Interviewer: The target is a GIN domain-containing protein from Pseudanabaena: MTTFSTISFKSVGKLKIQQTGKESLTIIADENILPILQSQISDQILYISNENNSSINPSKPIEFIVEVKNLENLETKAVGSIEVKDIQGKRLSISLDGVGNVAIAGNVDVLDLDLSGVGSFNGEELKARQATVRNKGVGSALVNVSEQLDASVSGIGSIEYIGSPQVSKSVKGLGEIKKRI

The starting minibinder is: MKELGKMVLEIAGKEVEVIQYKNFYRIEFEDDGDLVSFDLSPIQLDAFLKYVKKNYPDSKVLSKEKLPQ

This is the structural model for those sequences.
Amino acid sequence: MTTFSTISFKSVGKLKIQQTGKESLTIIADENILPILQSQISDQILYISNENNSSINPSKPIEFIVEVKNLENLETKAVGSIEVKDIQGKRLSISLDGVGNVAIAGNVDVLDLDLSGVGSFNGEELKARQATVRNKGVGSALVNVSEQLDASVSGIGSIEYIGSPQVSKSVKGLGEIKKRI
Amino acid sequence: MKELGKMVLEIAGKEVEVIQYKNFYRIEFEDDGDLVSFDLSPIQLDAFLKYVKKNYPDSKVLSKEKLPQ
Repeated sequence: MTTFSTISFKSVGKLKIQQTGKESLTIIADENILPILQSQISDQILYISNENNSSINPSKPIEFIVEVKNLENLETKAVGSIEVKDIQGKRLSISLDGVGNVAIAGNVDVLDLDLSGVGSFNGEELKARQATVRNKGVGSALVNVSEQLDASVSGIGSIEYIGSPQVSKSVKGLGEIKKRI
Repeated sequence: MKELGKMVLEIAGKEVEVIQYKNFYRIEFEDDGDLVSFDLSPIQLDAFLKYVKKNYPDSKVLSKEKLPQ
């Protein structure tokens, strides 16, 4: 029984997600910050956000630790780092906004990646058979794809890929799509 | 690699360093003991600053030292 398979994260700090076969959320923050942070599950989505979109000035870092049975969708608008480990699944859809670094590791059949923010996406350890990658943000995305890559860049971001997939490219703007050697 | 300038921004409560090098800028901040770090070209820096102003309107410059305008 799974209560959520989508995470919507709109906050500041470090987000760690791991597929463990359990469902849990642990938030580590100062006592004055904890009441500002909100979480709830609705329609199989775990929402994590700040109350009223408030600015946060913590004296110590904020850490969000999430365990999942299965992750199908990750939607973020965040400032900080996001680390996702041990994903095993058929389809993973990821939408990233905000500022920071994201690293994801695992194996999926189909990856759908939408990047609108600023920073880097490191998917070197996320093996996908097929991927659709759209980078309309600023910064770089690295993906690891074995069979088919549909990649597009609009604006000034970039996409690099590992592997030897069939590649369909679309570049609108100053960015580039290239194979990592 | 020689640091030519540095600006510190506050974005969503985080102190974010923008460090100028000869041909690129480095964006850095600490996140729970980890260092978030990525490099931007000059054109990408301009886009980053515009993105921050639009999406994080409460952001502000905390300090600035010998960066190009």

How does it sit?

Designer: Its strands and helix cover a target patch rich in valine and glycine, including Val79, Val99 and Val118. Every structure and outcome here is computed, with no experimental confirmation.

Interviewer: Each step alters the template, the best design so far. Binder Phe29 rests on target Val79 and Gly80. How does Phe29→Leu fare?

Designer: Worse, in the prediction, with no reliable placement. The smaller side chain may cover this patch less well.

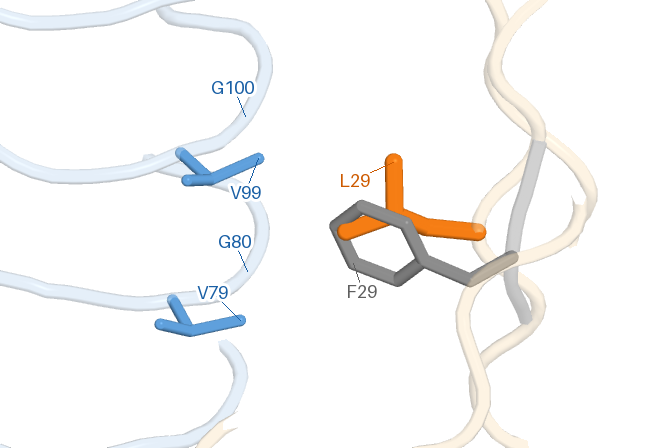
Phe29→Leu on the earlier pose near target Val79 and Gly80, with the old side chain gray, the new orange and target residues blue. In every panel, a dashed line is a polar contact in that particular model; the text goes by what most predictions agree on, which may be fewer bonds.

Interviewer: Binder Ala47 touches target Ile156, and binder Tyr56 target Val79. Does Ala47→Met + Tyr56→Thr affect binding?

Designer: Predicted binding weakens greatly, and the pose becomes uncertain. Either added bulk or the lost ring could be responsible.

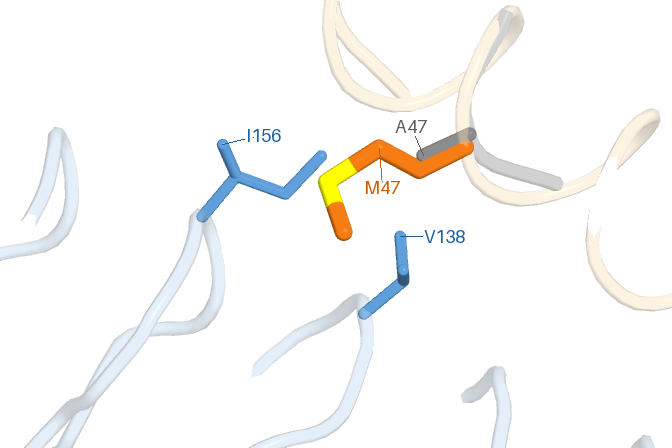
Ala47→Met on the earlier pose, beside target Val138 and Ile156.

Interviewer: Binder Ala12 meets target Val79, while binder Val36 meets target Ser81, Gly100 and Asn101. How does Ala12→Lys + Val36→Ile compare?

Designer: It is predicted to bind worse and sit differently. Lys12 hydrogen-bonds to target Leu174's backbone, and Ile36 touches target Lys172. Either larger residue might disfavor the original fit.

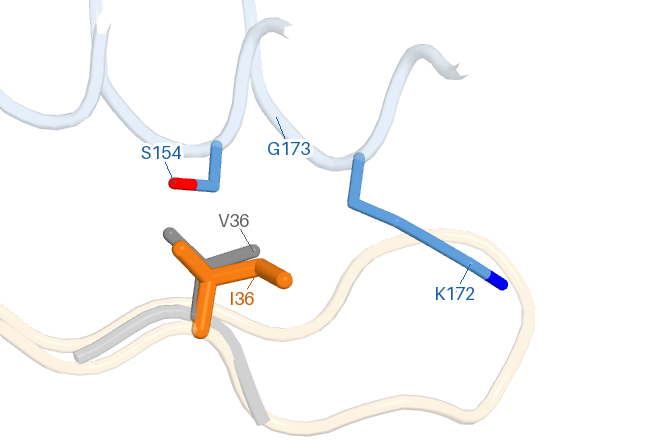
Val36→Ile near target Lys172, with the old binder laid onto the new pose.

Interviewer: Binder loop residue Asp32 contacts target Lys14, Pro61 and the like-charged Glu63. How does Asp32→Glu change affinity?

Designer: It probably lowers it sharply, and no dependable pose emerges. A longer acid may bring its charge nearer Glu63.

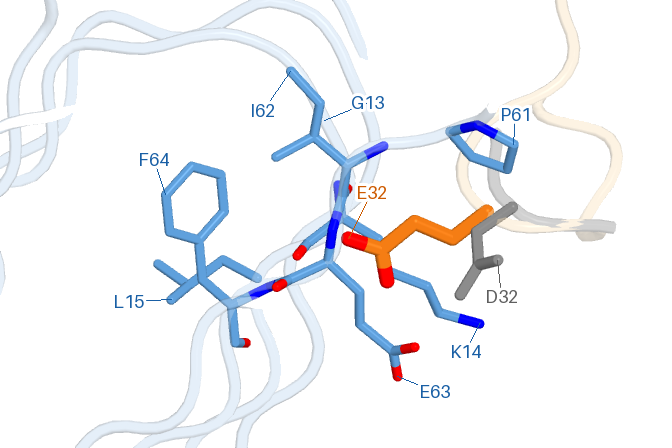
Asp32→Glu on the earlier pose, near target Lys14, Pro61 and Glu63.

Interviewer: Binder Phe38 covers target Val99, Gly100, Val118 and Gly119. Is Phe38→Tyr a better binder?

Designer: No, a far poorer one in the prediction, without a settled position. This snug, nonpolar spot probably cannot accommodate a hydroxyl.

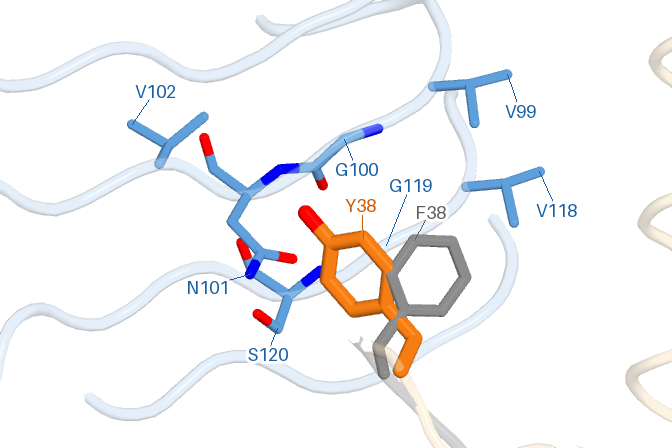
Phe38→Tyr on the earlier pose, among target Val99, Gly100, Val118 and Gly119.

Interviewer: Binder Lys14 lies against target Val12 and Val79. Binder Asp31 hydrogen-bonds to target Lys14 and Ser81. How does binding shift with Lys14→Val + Asp31→Ser?

Designer: Upward, as modelled, making this the template. Val14 keeps both valine contacts, Ser31 bonds to the backbone of target Gly13, Lys14 and Ser81, and binder Phe29 gains target Val99. Shedding charge near nonpolar surface may help, but neither swap can be credited alone.

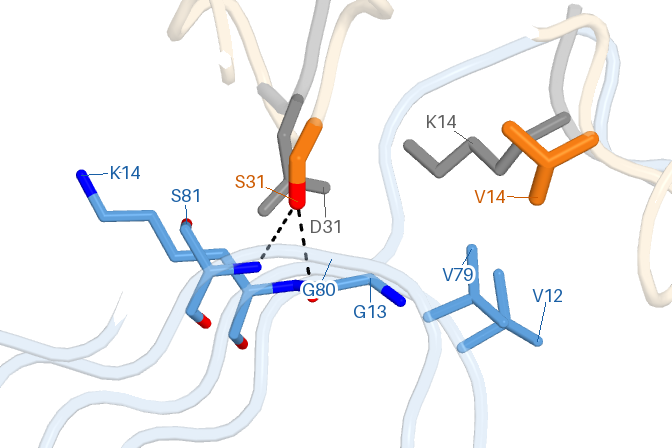
Asp31→Ser + Lys14→Val, with target Val12, Gly13, Lys14, Val79 and Ser81.

Interviewer: Binder Phe29 now touches target Val79, Gly80 and Val99. How does Phe29→Leu fare on this template?

Designer: Better, by prediction, so it is carried forward. Leu29 retains Gly80, and binder Tyr56 gains target Lys77. The contacts don't explain the reversal, but leucine's value apparently depends on the neighboring swaps.

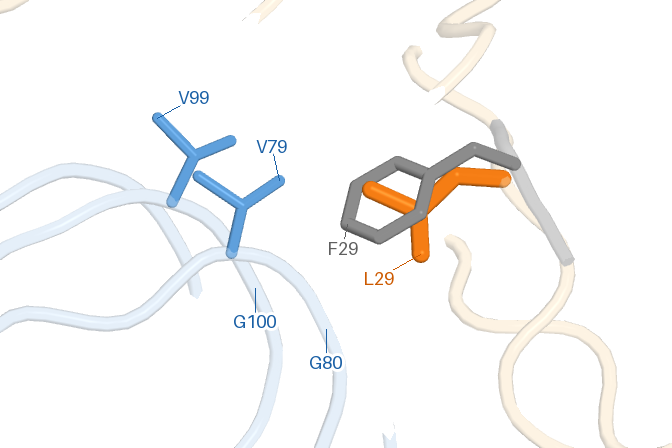
Phe29→Leu beside target Val79, Gly80 and Val99.

Interviewer: In the binder's helix, Phe48 meets target Val99 and Val118, and Asn55 grazes target Lys77 and Asp97. Does Phe48→Tyr + Asn55→Gln affect binding?

Designer: Computed binding drops steeply, leaving no trustworthy pose. A hydroxyl against valines is a plausible cause, though the glutamine could contribute.

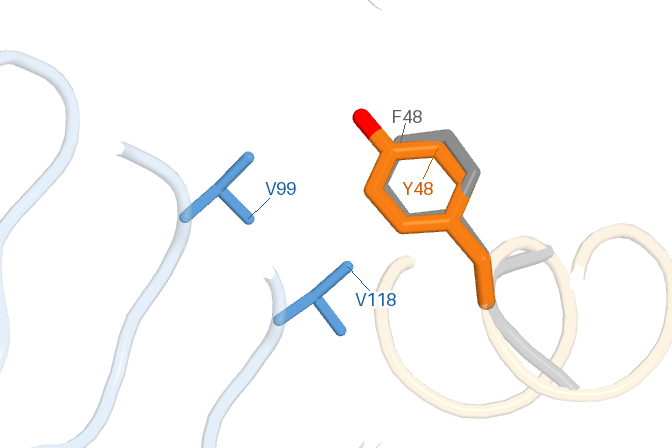
Phe48→Tyr on the earlier pose, with target Val99 and Val118.

Interviewer: Binder Ile11 only brushes target Val79. How does Ile11→Ala compare with the template?

Designer: It is predicted to bind far worse, with its placement unresolved. So light a contact hardly explains that; isoleucine may support the binder's own fold.

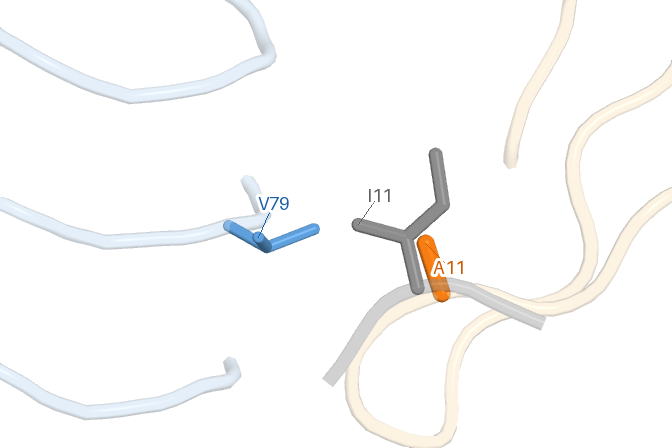
Ile11→Ala near target Val79.

Interviewer: Binder Val36 sits against target Gly100 and Asn101. What does Val36→Ser do to affinity?

Designer: It probably leaves it unchanged. Ser36 just skims Asn101, and binder Tyr56 loses target Lys77 and Gly98. Valine's bulk seems dispensable, but the template stands.

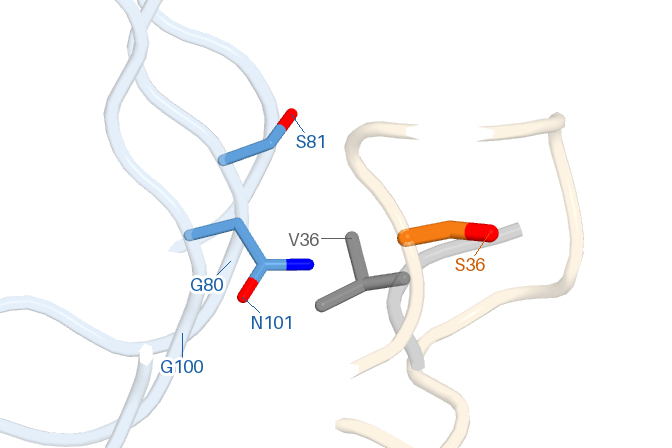
Val36→Ser near target Gly100 and Asn101.

Interviewer: Binder Asp32 still faces target Lys14, Pro61 and Glu63. Is Asp32→Trp a better binder?

Designer: No, they are predicted to be on par. Trp32 leans on target Lys60 and Pro61. Relief from repulsion may be offset by losing the Lys14 contact or accommodating a large ring.

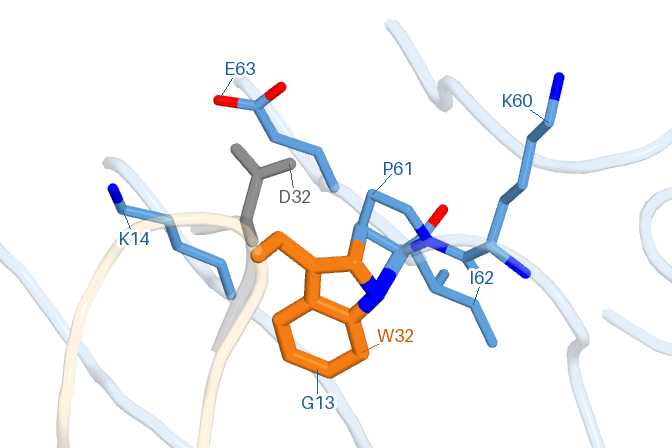
Asp32→Trp with target Lys14, Lys60, Pro61 and Glu63.

Interviewer: Binder Tyr56 spans target Lys77, Val79 and Gly98. How does binding shift with Tyr56→Arg?

Designer: Far downward in the prediction, with no convincing arrangement. Arginine probably loses the ring's packing while placing positive charge near Lys77.

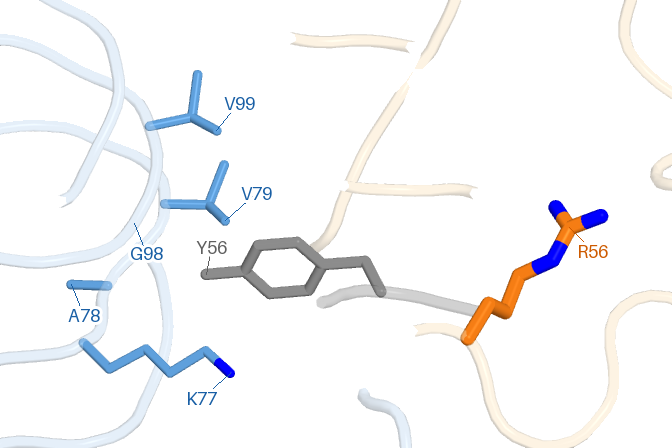
Tyr56→Arg on the earlier pose, near target Lys77, Val79 and Gly98.

Interviewer: Binder Ser31 hydrogen-bonds to target Gly13 and Ser81, and binder Ala47 touches target Ile156. How does Ser31→Ala + Ala47→Phe fare?

Designer: About equally, as computed, so the template stays. Ala31 loses those bonds but keeps touching target Gly80, while Phe47 adds target Val138. A loss and a gain may cancel, or both may matter little.

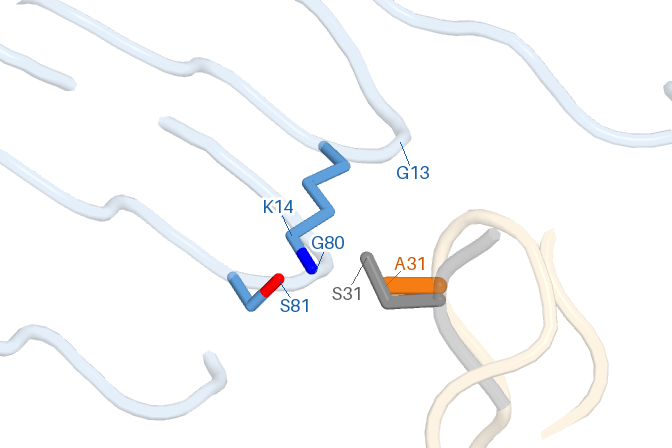
Ser31→Ala beside target Gly13, Gly80 and Ser81.

Interviewer: Does Asp32→Pro affect binding, given that binder aspartate's contacts with target Lys14, Pro61 and Glu63?

Designer: Predicted binding improves, and this becomes the template. Pro32 touches only target Pro61. Tryptophan also removed the charge without a gain, so proline's compactness or stiffening of the loop probably matters.

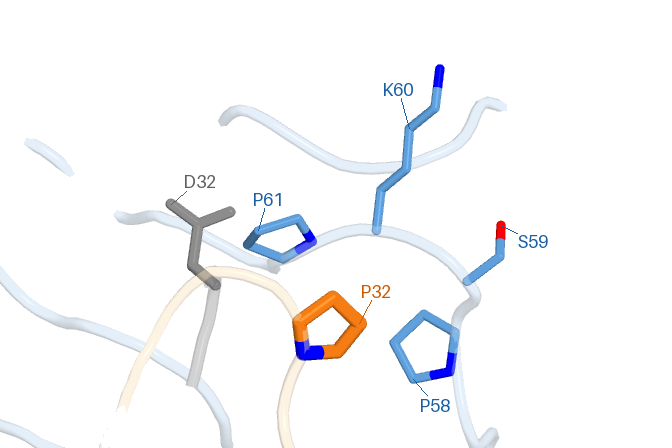
Asp32→Pro near target Pro61, with the old binder laid onto the new pose.

Interviewer: Binder Ser37 makes a backbone hydrogen bond to target Asn101. How does Ser37→Leu compare?

Designer: It is expected to bind comparably and isn't kept. Binder Val36 loses target Gly100, but the bond survives, presumably because it needs no particular side chain.

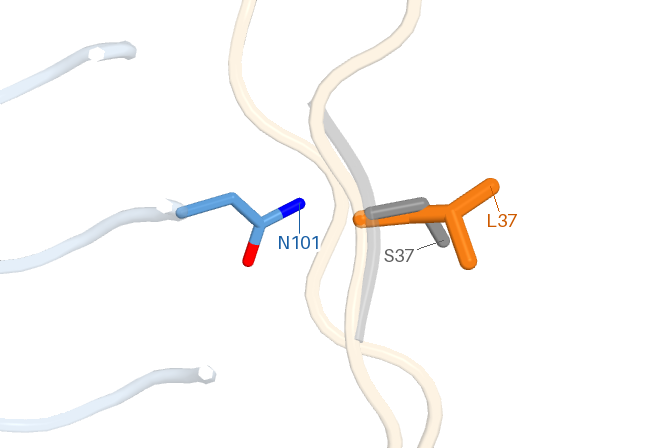
Ser37→Leu beside target Asn101.

Interviewer: Binder Glu10, on the first strand, has no persistent target partner. How does Glu10→Asp change affinity?

Designer: Probably not at all. Asp10 keeps the charge and likewise finds no partner. Binder Ile43 loses target Ile156 at no evident cost, and the template stands.

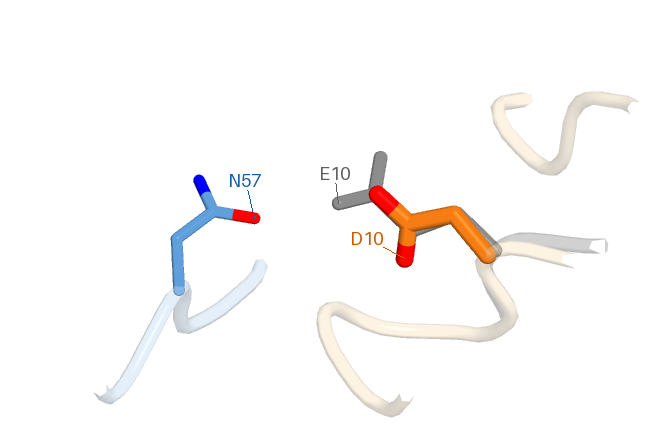
Glu10→Asp with target Asn57.

Interviewer: Binder loop residue Ser41 has no lasting target contact. Is Ser41→Asn a better binder?

Designer: No, the prediction puts them level. Asn41 also stays clear of the target, which likely explains it.

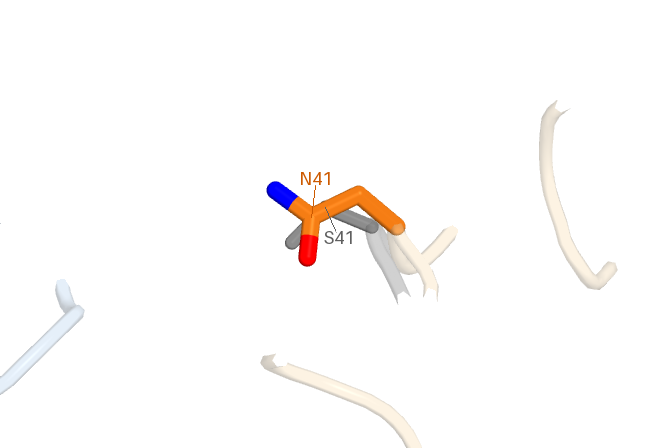
Ser41→Asn, with no target residue close enough to draw.

Interviewer: Which design comes out best overall?

Designer: The one carrying Lys14→Val + Phe29→Leu + Asp31→Ser + Asp32→Pro. Its interface is confidently modelled, and its predicted binding is far better than the start's.

Its sequence is: MKELGKMVLEIAGVEVEVIQYKNFYRIELESPGDLVSFDLSPIQLDAFLKYVKKNYPDSKVLSKEKLPQ

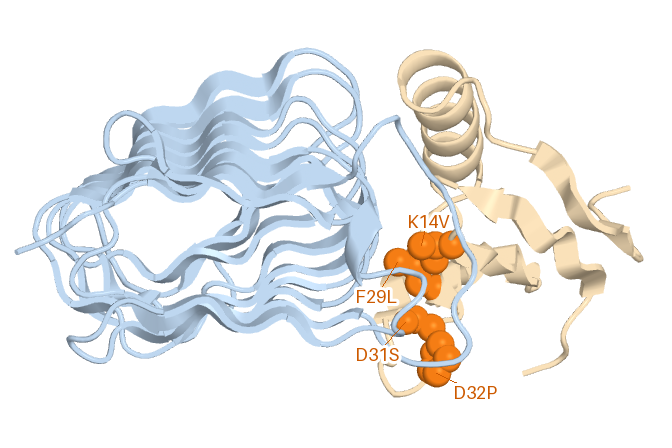
The final complex, with the target pale blue, the binder pale orange and changed side chains as orange spheres.

Interviewer: What does this target want from a binder?

Designer: The predictions favor nonpolar cover for its valines: binder Phe38 and Phe48 over target Val99 and Val118, and binder Val14, Leu29 and Tyr56 around target Val79. Leucine is favored only with Val14 and Ser31 present. Binder Ile11 is worth keeping, as is compact, uncharged Pro32 against target Pro61.

Other modelled anchors, never swapped here, are binder Asp34's salt bridge to target Lys14, binder Gln44's hydrogen bond to target Ile156's backbone, and binder Tyr51's bonds to target Asp97 and Gly98. Binder positions 10, 37 and 41 tolerate the swaps tried, and 36 accepts serine.

On the binder, the predictions disfavor a hydroxyl on Phe38 and possibly Phe48, a longer acid at 32, arginine at 56 and trimming Ile11 to alanine.